# Designing a minibinder for the N-terminal domain of RimO

How can a small protein cover greasy side chains while satisfying the charges beside them? This site poses that problem: its mostly helical surface mixes leucines and aromatic rings with glutamates, lysines and an arginine. It belongs to the MTTase N-terminal domain of the ribosomal protein uS12 methylthiotransferase RimO from Nitratiruptor sp.

Target sequence: KKLHVVSLGCTKNLVDTEVMLARLPEYEITQIPEEADLIIVNTCGFIGPAKEESLQTVFDLHSRRKKDSTLVMAGCLSERYKEELQKEMPEVDIFTGVGDYAKIDELISQKKS

Starting 85-residue binder: SPEARKADNPAYRAVATGFILFKLALKDGISQEEHDRWVDDLEKLVEYHRSALSSSRYRKFRRRLSVARKITAEEASENLDLIFN

This is the structural model for those sequences.
């Protein structure tokens, strides 16, 4: 299975991305989102321009992804505004926050089963 | 390009992003002055993209603006569904 990852913003997001990847050893990294079975966007939400960039990145990846792929929005934007974003962005399959990174594999399994 | 055939409507993405950012700002709490500025700026954005939006999307965004002008920032922050339902 192929995984495309985008980590936006700060150094903390890079570390959190590594935690999530450690739970997904069955995925091979691809730089081509159109090939991915799983796409994770680790968003930044501390300032307005970072929020805008995060939202635009999610919309862009959704427009390019395979129909049967899973799109995950993670990071502090998702953590802080999960309920609000769920209502506005049905394009996203999974919203995850900081507390869920170590169990990302379980969340993906639950969505697919 | 072939990718353009699959792309979202850029006008919709721009306007939808603007409204999402407004919703998040309201959740965080904004002054009435900021609220009014958001509504004015979003109206300009919606009208700028009018011809590229479907009628149903345009009406949805116009309805959100109409409600947002009629309530205070405090009322909106306490119940975001008044605007975004």
């Amino acid at each position: 299975k192929k995984l495309h990852v985008v980590s936006l913003g700060c150094t903390k997001n890079l570390v959190d991305t590594e935690v999530m990847l450690a739970r997904l050893p069955e995925y091979e990294i691809t730089q081509i989102p159109e090939e991915a079975d799983l796409i994770i966007v680790n968003t930044c939400g501390f300032i307005g321009p970072a929020k805008e960039e995060s939202l635009q990145t999610v919309f862009d990846l959704h427009s390019r992804r395979k129909k049967d792929s899973t799109l995950v929005m993670a990071g502090c934007l998702s953590e802080r505004y999960k309920e609000e974003l769920q209502k506005e962005m049905p394009e996203v399959d999974i919203f995850t926050g900081v507390g869920d990174y170590a169990k990302i594999d379980e969340l993906i399994s639950q969505k697919k089963s | 390009s072939p990718e353009a055939r699959k792309a979202d409507n850029p006008a919709y993405r721009a306007v939808a992003t603007g409204f999402i950012l407004f919703k998040l700002a309201l959740k965080d709490g904004i002054s009435q002055e900021e609220h009014d500025r958001w509504v004015d700026d979003l109206e300009k954005l919606v009208e700028y993209h009018r011809s590229a939006l479907s009628s149903s999307r345009y009406r949805k965004f116009r309805r959100r603006l109409s409600v947002a002008r009629k309530i205070t920032a405090e009322e909106a922050s306490e119940n975001l569904d008044l605007i975004f339902n």

All structures and binding effects here are predicted by computation, not measured at the bench. Each mutant is made from, and compared with, the best design so far, called the working design.

## 1. L24F and K44S

Problem: What do L24F in the binder's first helix and K44S in its second do?

Solution: The pair is expected to hurt. Binder Leu24 rests against target Tyr81 and Leu85, and phenylalanine also reaches Leu55 and Leu77. However, binder Leu21 loses target Lys51 and Glu52, suggesting that the ring disturbs neighboring packing. Position 44 has no lasting target contact either way. The starting design stays.

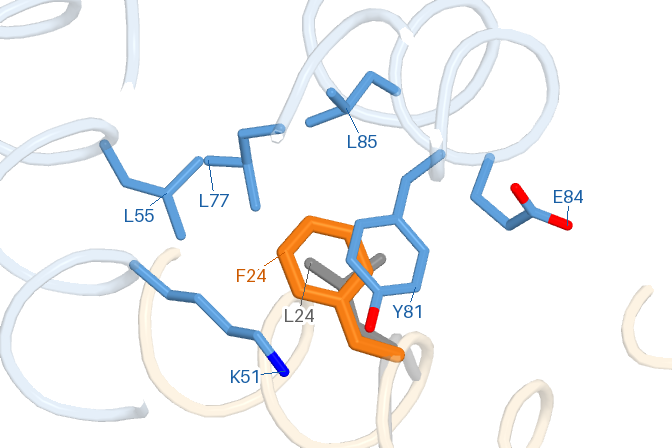
L24F near target Leu55, Leu77, Tyr81 and Leu85, with the old side chain gray, the new one orange and target residues blue. Only one of the repeated predictions is pictured each time, with dashes for its possible hydrogen bonds; the text counts only contacts that most of the models share.

## 2. K23Y and K27N

Problem: How does the binder fare with K23Y and K27N in helix 1?

Solution: These mutations are expected to hurt badly and are dropped. Binder Lys23 forms a salt bridge with target Glu88 and a hydrogen bond to the Glu84 backbone, while binder Lys27 pairs with Glu84's charge. The mutant cannot be placed reliably on the target, plausibly because neutral replacements no longer complement those acids.

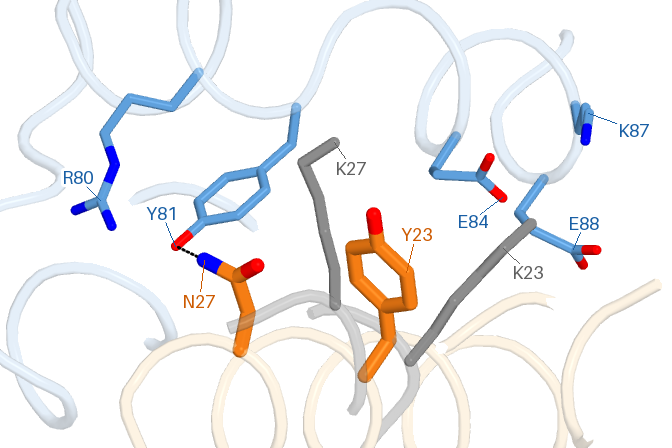
K23Y and K27N with target Tyr81, Glu84 and Glu88.

## 3. R64Y

Problem: What follows from R64Y in helix 3?

Solution: Alone, it is expected to hurt greatly. Binder Arg64 makes a salt bridge with target Glu88, which tyrosine only grazes, and binder Lys23 loses its hydrogen bond to the target backbone. A positive charge seems important here, and arginine stays.

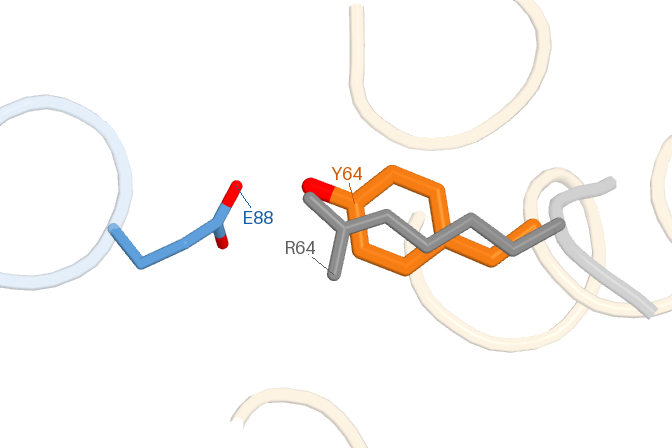
R64Y beside target Glu88.

## 4. T17I

Problem: What is the effect of T17I in helix 1?

Solution: Isoleucine is expected to help. Binder Thr17 lies against target Leu55 and hydrogen-bonds to Gln56. Isoleucine gives up that bond but contacts both residues and Phe59 too, so fuller coverage of this greasy patch probably outweighs the loss. T17I enters the working design.

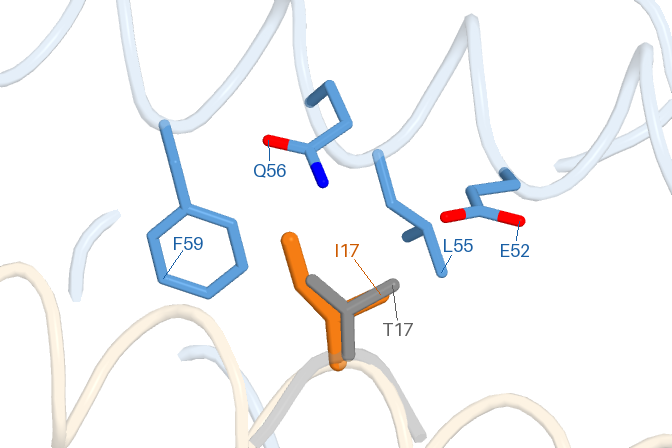
T17I with target Leu55, Gln56 and Phe59.

## 5. R13Y and K44S

Problem: What happens when R13Y in helix 1 accompanies K44S?

Solution: Together they are expected to help, and both are carried forward. Binder residue 13 leans on target Phe59 before and after, while residue 44 stays out of steady contact. An aromatic ring may suit Phe59 better than a flexible, charged arginine does, but neither mutation is tested alone.

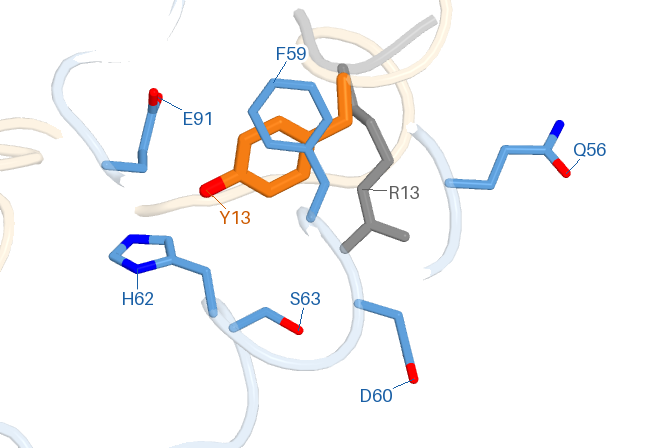
R13Y near target Gln56, Phe59 and His62.

## 6. E33K and E78Q

Problem: How do E33K in helix 2 and E78Q in helix 4 affect the design?

Solution: They are expected to help slightly, and both join the working design. Neither position steadily engages the target before or after, so contacts do not explain the gain. The binder becomes more positive, which might suit the site's glutamates from a distance.

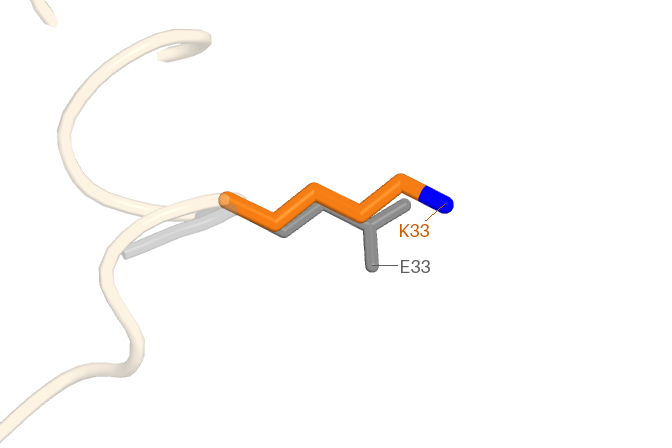
E33K, with no target residue near enough to draw.

## 7. L24F and F84L

Problem: What comes of combining L24F with F84L in helix 5?

Solution: This mutant is expected to hurt severely and is set aside. Binder Phe24 adds target Leu77 to the position's existing partners. Binder Leu84 settles against target Lys87 and Glu88, where phenylalanine only brushed Glu88. The binder's N-terminal end gains hydrogen bonds too, so the contacts offer no clear reason for the decline.

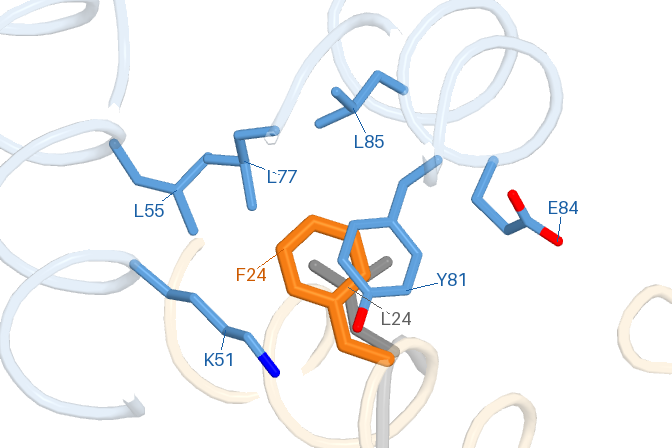
L24F among target Leu77, Tyr81 and Leu85.

## 8. S51G

Problem: What does S51G in helix 2 change?

Solution: It is expected to make little difference. Neither serine nor glycine holds a contact with the target. Glycine often destabilizes helices, but no clear cost appears here. The working design keeps Ser51.

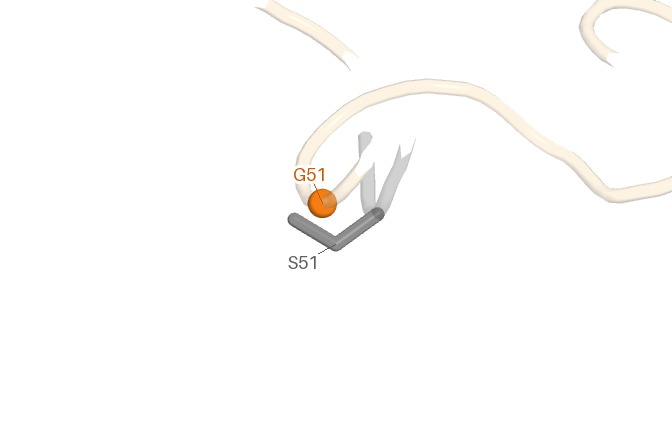
S51G, with no target residue within drawing range.

## 9. N79D

Problem: How does N79D, in a binder loop, play out?

Solution: Aspartate is expected to hurt a little and is not kept. Position 79 has no persistent target partner in either form, and binder Glu3 even gains a salt bridge to target Lys67. The contacts leave the result unexplained, though extra negative charge may be unwelcome.

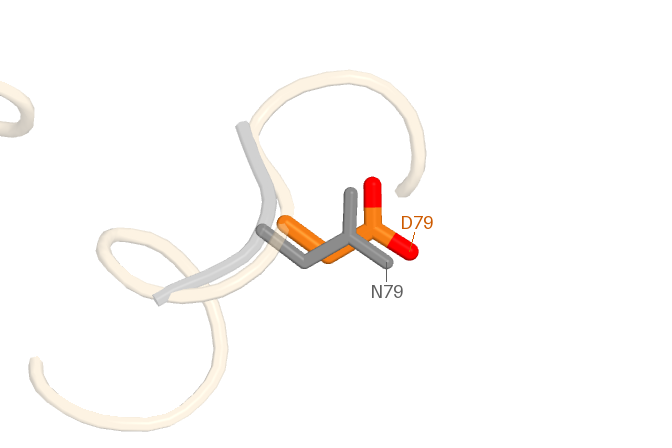
N79D, with no target residue close enough to show.

## 10. I17T and G18A

Problem: What if helix 1 takes I17T together with G18A?

Solution: The pair is expected neither to help nor to hurt appreciably. Binder Thr17 regains its hydrogen bond to target Gln56 and loses Phe59, which binder Ala16 now touches. Residue 18 has no steady target contact either way. Alanine's helix preference or the new Ala16 contact may offset the loss of isoleucine. The working design retains Ile17 and Gly18.

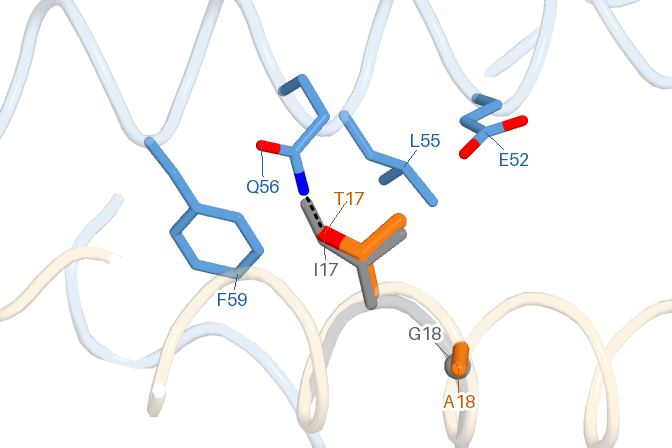
I17T and G18A with target Leu55, Gln56 and Phe59.

## 11. Y13R and L21V

Problem: Where do Y13R and L21V, both in helix 1, lead?

Solution: They are expected to hurt substantially, and neither is adopted. Binder residue 13 still meets target Phe59. Binder Leu21 spans target Lys51, Glu52 and Leu55, whereas the shorter valine only skims the last two. That lost reach probably matters, although removing the tyrosine may share the blame.

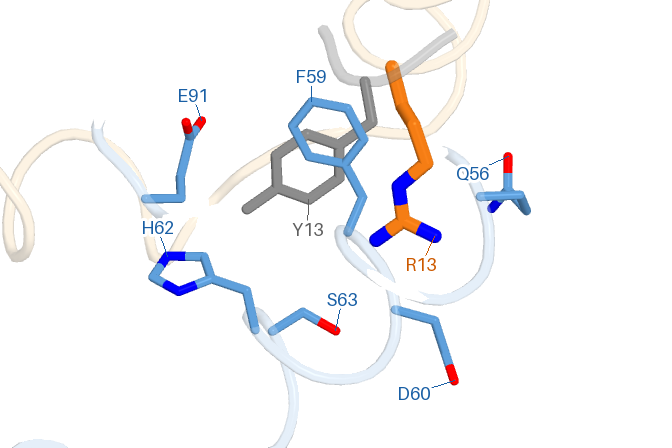
Y13R near target Gln56, Phe59 and His62.

## 12. L24M

Problem: How does the design respond to L24M?

Solution: Predicted binding is about unchanged. Binder Met24 keeps target Tyr81 and trades Leu85 for Lys51 and Leu77, while binder Asp28 gains a salt bridge to Lys51. A flexible hydrophobic chain seems acceptable here, but Leu24 remains in the working design.

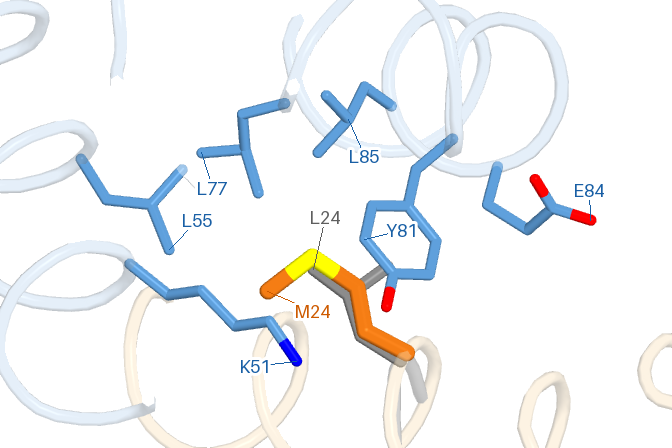
L24M with target Lys51, Leu77, Tyr81 and Leu85.

## 13. L24F and R69K

Problem: What results from L24F alongside R69K in helix 3?

Solution: The combination is expected to hurt and is discarded. Binder Phe24 again adds target Leu77 to Tyr81 and Leu85, and residue 69 has no stable target contact before or after. Every mutant containing L24F does worse, suggesting that the rigid ring fits poorly, though it always comes with another mutation.

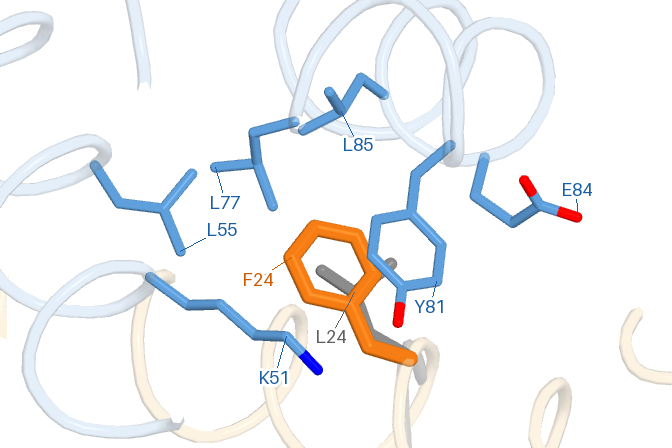
L24F beside target Leu77, Tyr81 and Leu85.

## 14. Y13F and L24D

Problem: What do Y13F and L24D do together?

Solution: They are expected to hurt sharply and are left behind. Binder Tyr13 and Leu24 normally cover target Phe59, Tyr81 and Leu85, but this mutant has no trustworthy bound arrangement. Y13F removes only a hydroxyl, so the likelier cause is aspartate's charge at a greasy position.

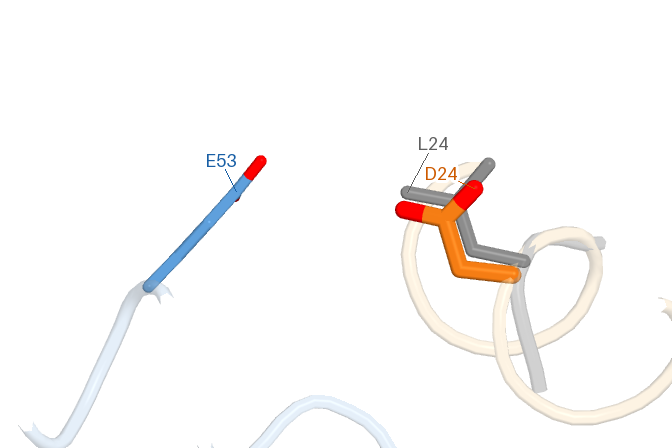
L24D with target Glu53, the old binder superimposed on the new pose.

## 15. K23L and L80P

Problem: What about K23L combined with L80P in helix 5?

Solution: This pair is expected to hurt, so the working design stands. Binder Leu23 still touches target Glu84 but lacks lysine's hydrogen bond to it and the salt bridge to Glu88. Binder residue 80 loses a faint contact with Glu84, and proline may distort its helix. Either mutation could be responsible, and new polar contacts from binder Lys27 and Asp28 apparently do not compensate.

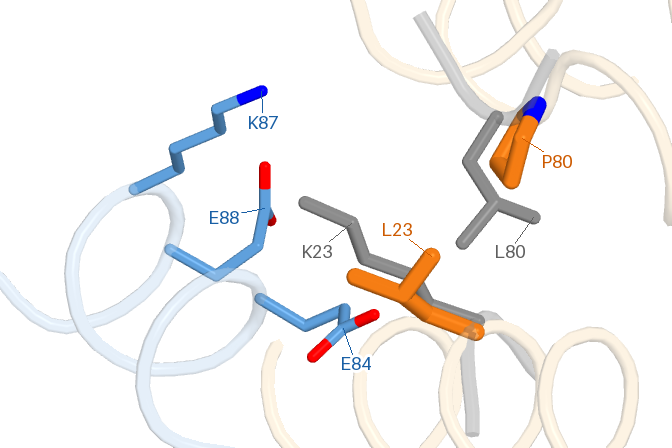
K23L and L80P with target Glu84, Lys87 and Glu88.

## What this target wants

The best design is mutant 6, which carries R13Y, T17I, E33K, K44S and E78Q. It is predicted to bind far better than the start, with a confidently modelled interface.

Final sequence: SPEARKADNPAYYAVAIGFILFKLALKDGISQKEHDRWVDDLESLVEYHRSALSSSRYRKFRRRLSVARKITAEEASQNLDLIFN

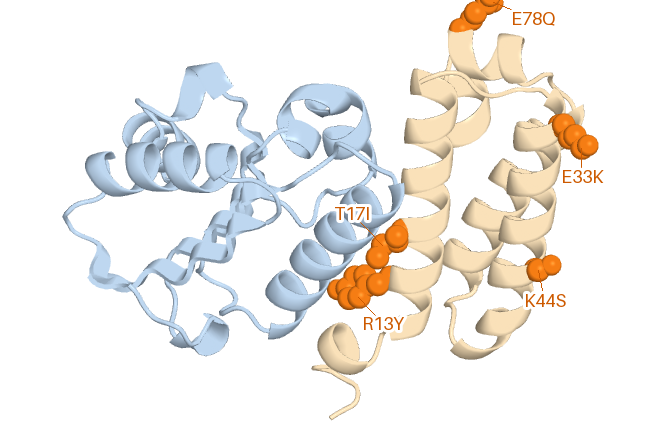
The final complex, with the target pale blue, the binder pale orange and side chains that differ from the start as orange spheres.

The predictions favor a hydrophobic face on binder helix 1. Its Tyr13, Ile17 and Ile20 gather around target Phe59, although position 20 is never varied and threonine at 17 is tolerated alongside Ala18. Binder position 21 appears to need leucine's reach, and position 24 suits leucine or methionine against target Tyr81.

Around that face, they favor complementary charges: binder Lys23, Lys27 and Arg64 opposite target Glu84 and Glu88, with Arg64 the only one tested alone. Binder Asp28 and Asp81, never mutated, pair with target Arg80 and Lys87.

The predictions argue against neutralizing those positive residues, shortening residue 21, or placing phenylalanine or aspartate at 24, though most of that evidence comes from paired mutations. Extra contacts alone do not reliably improve predicted binding.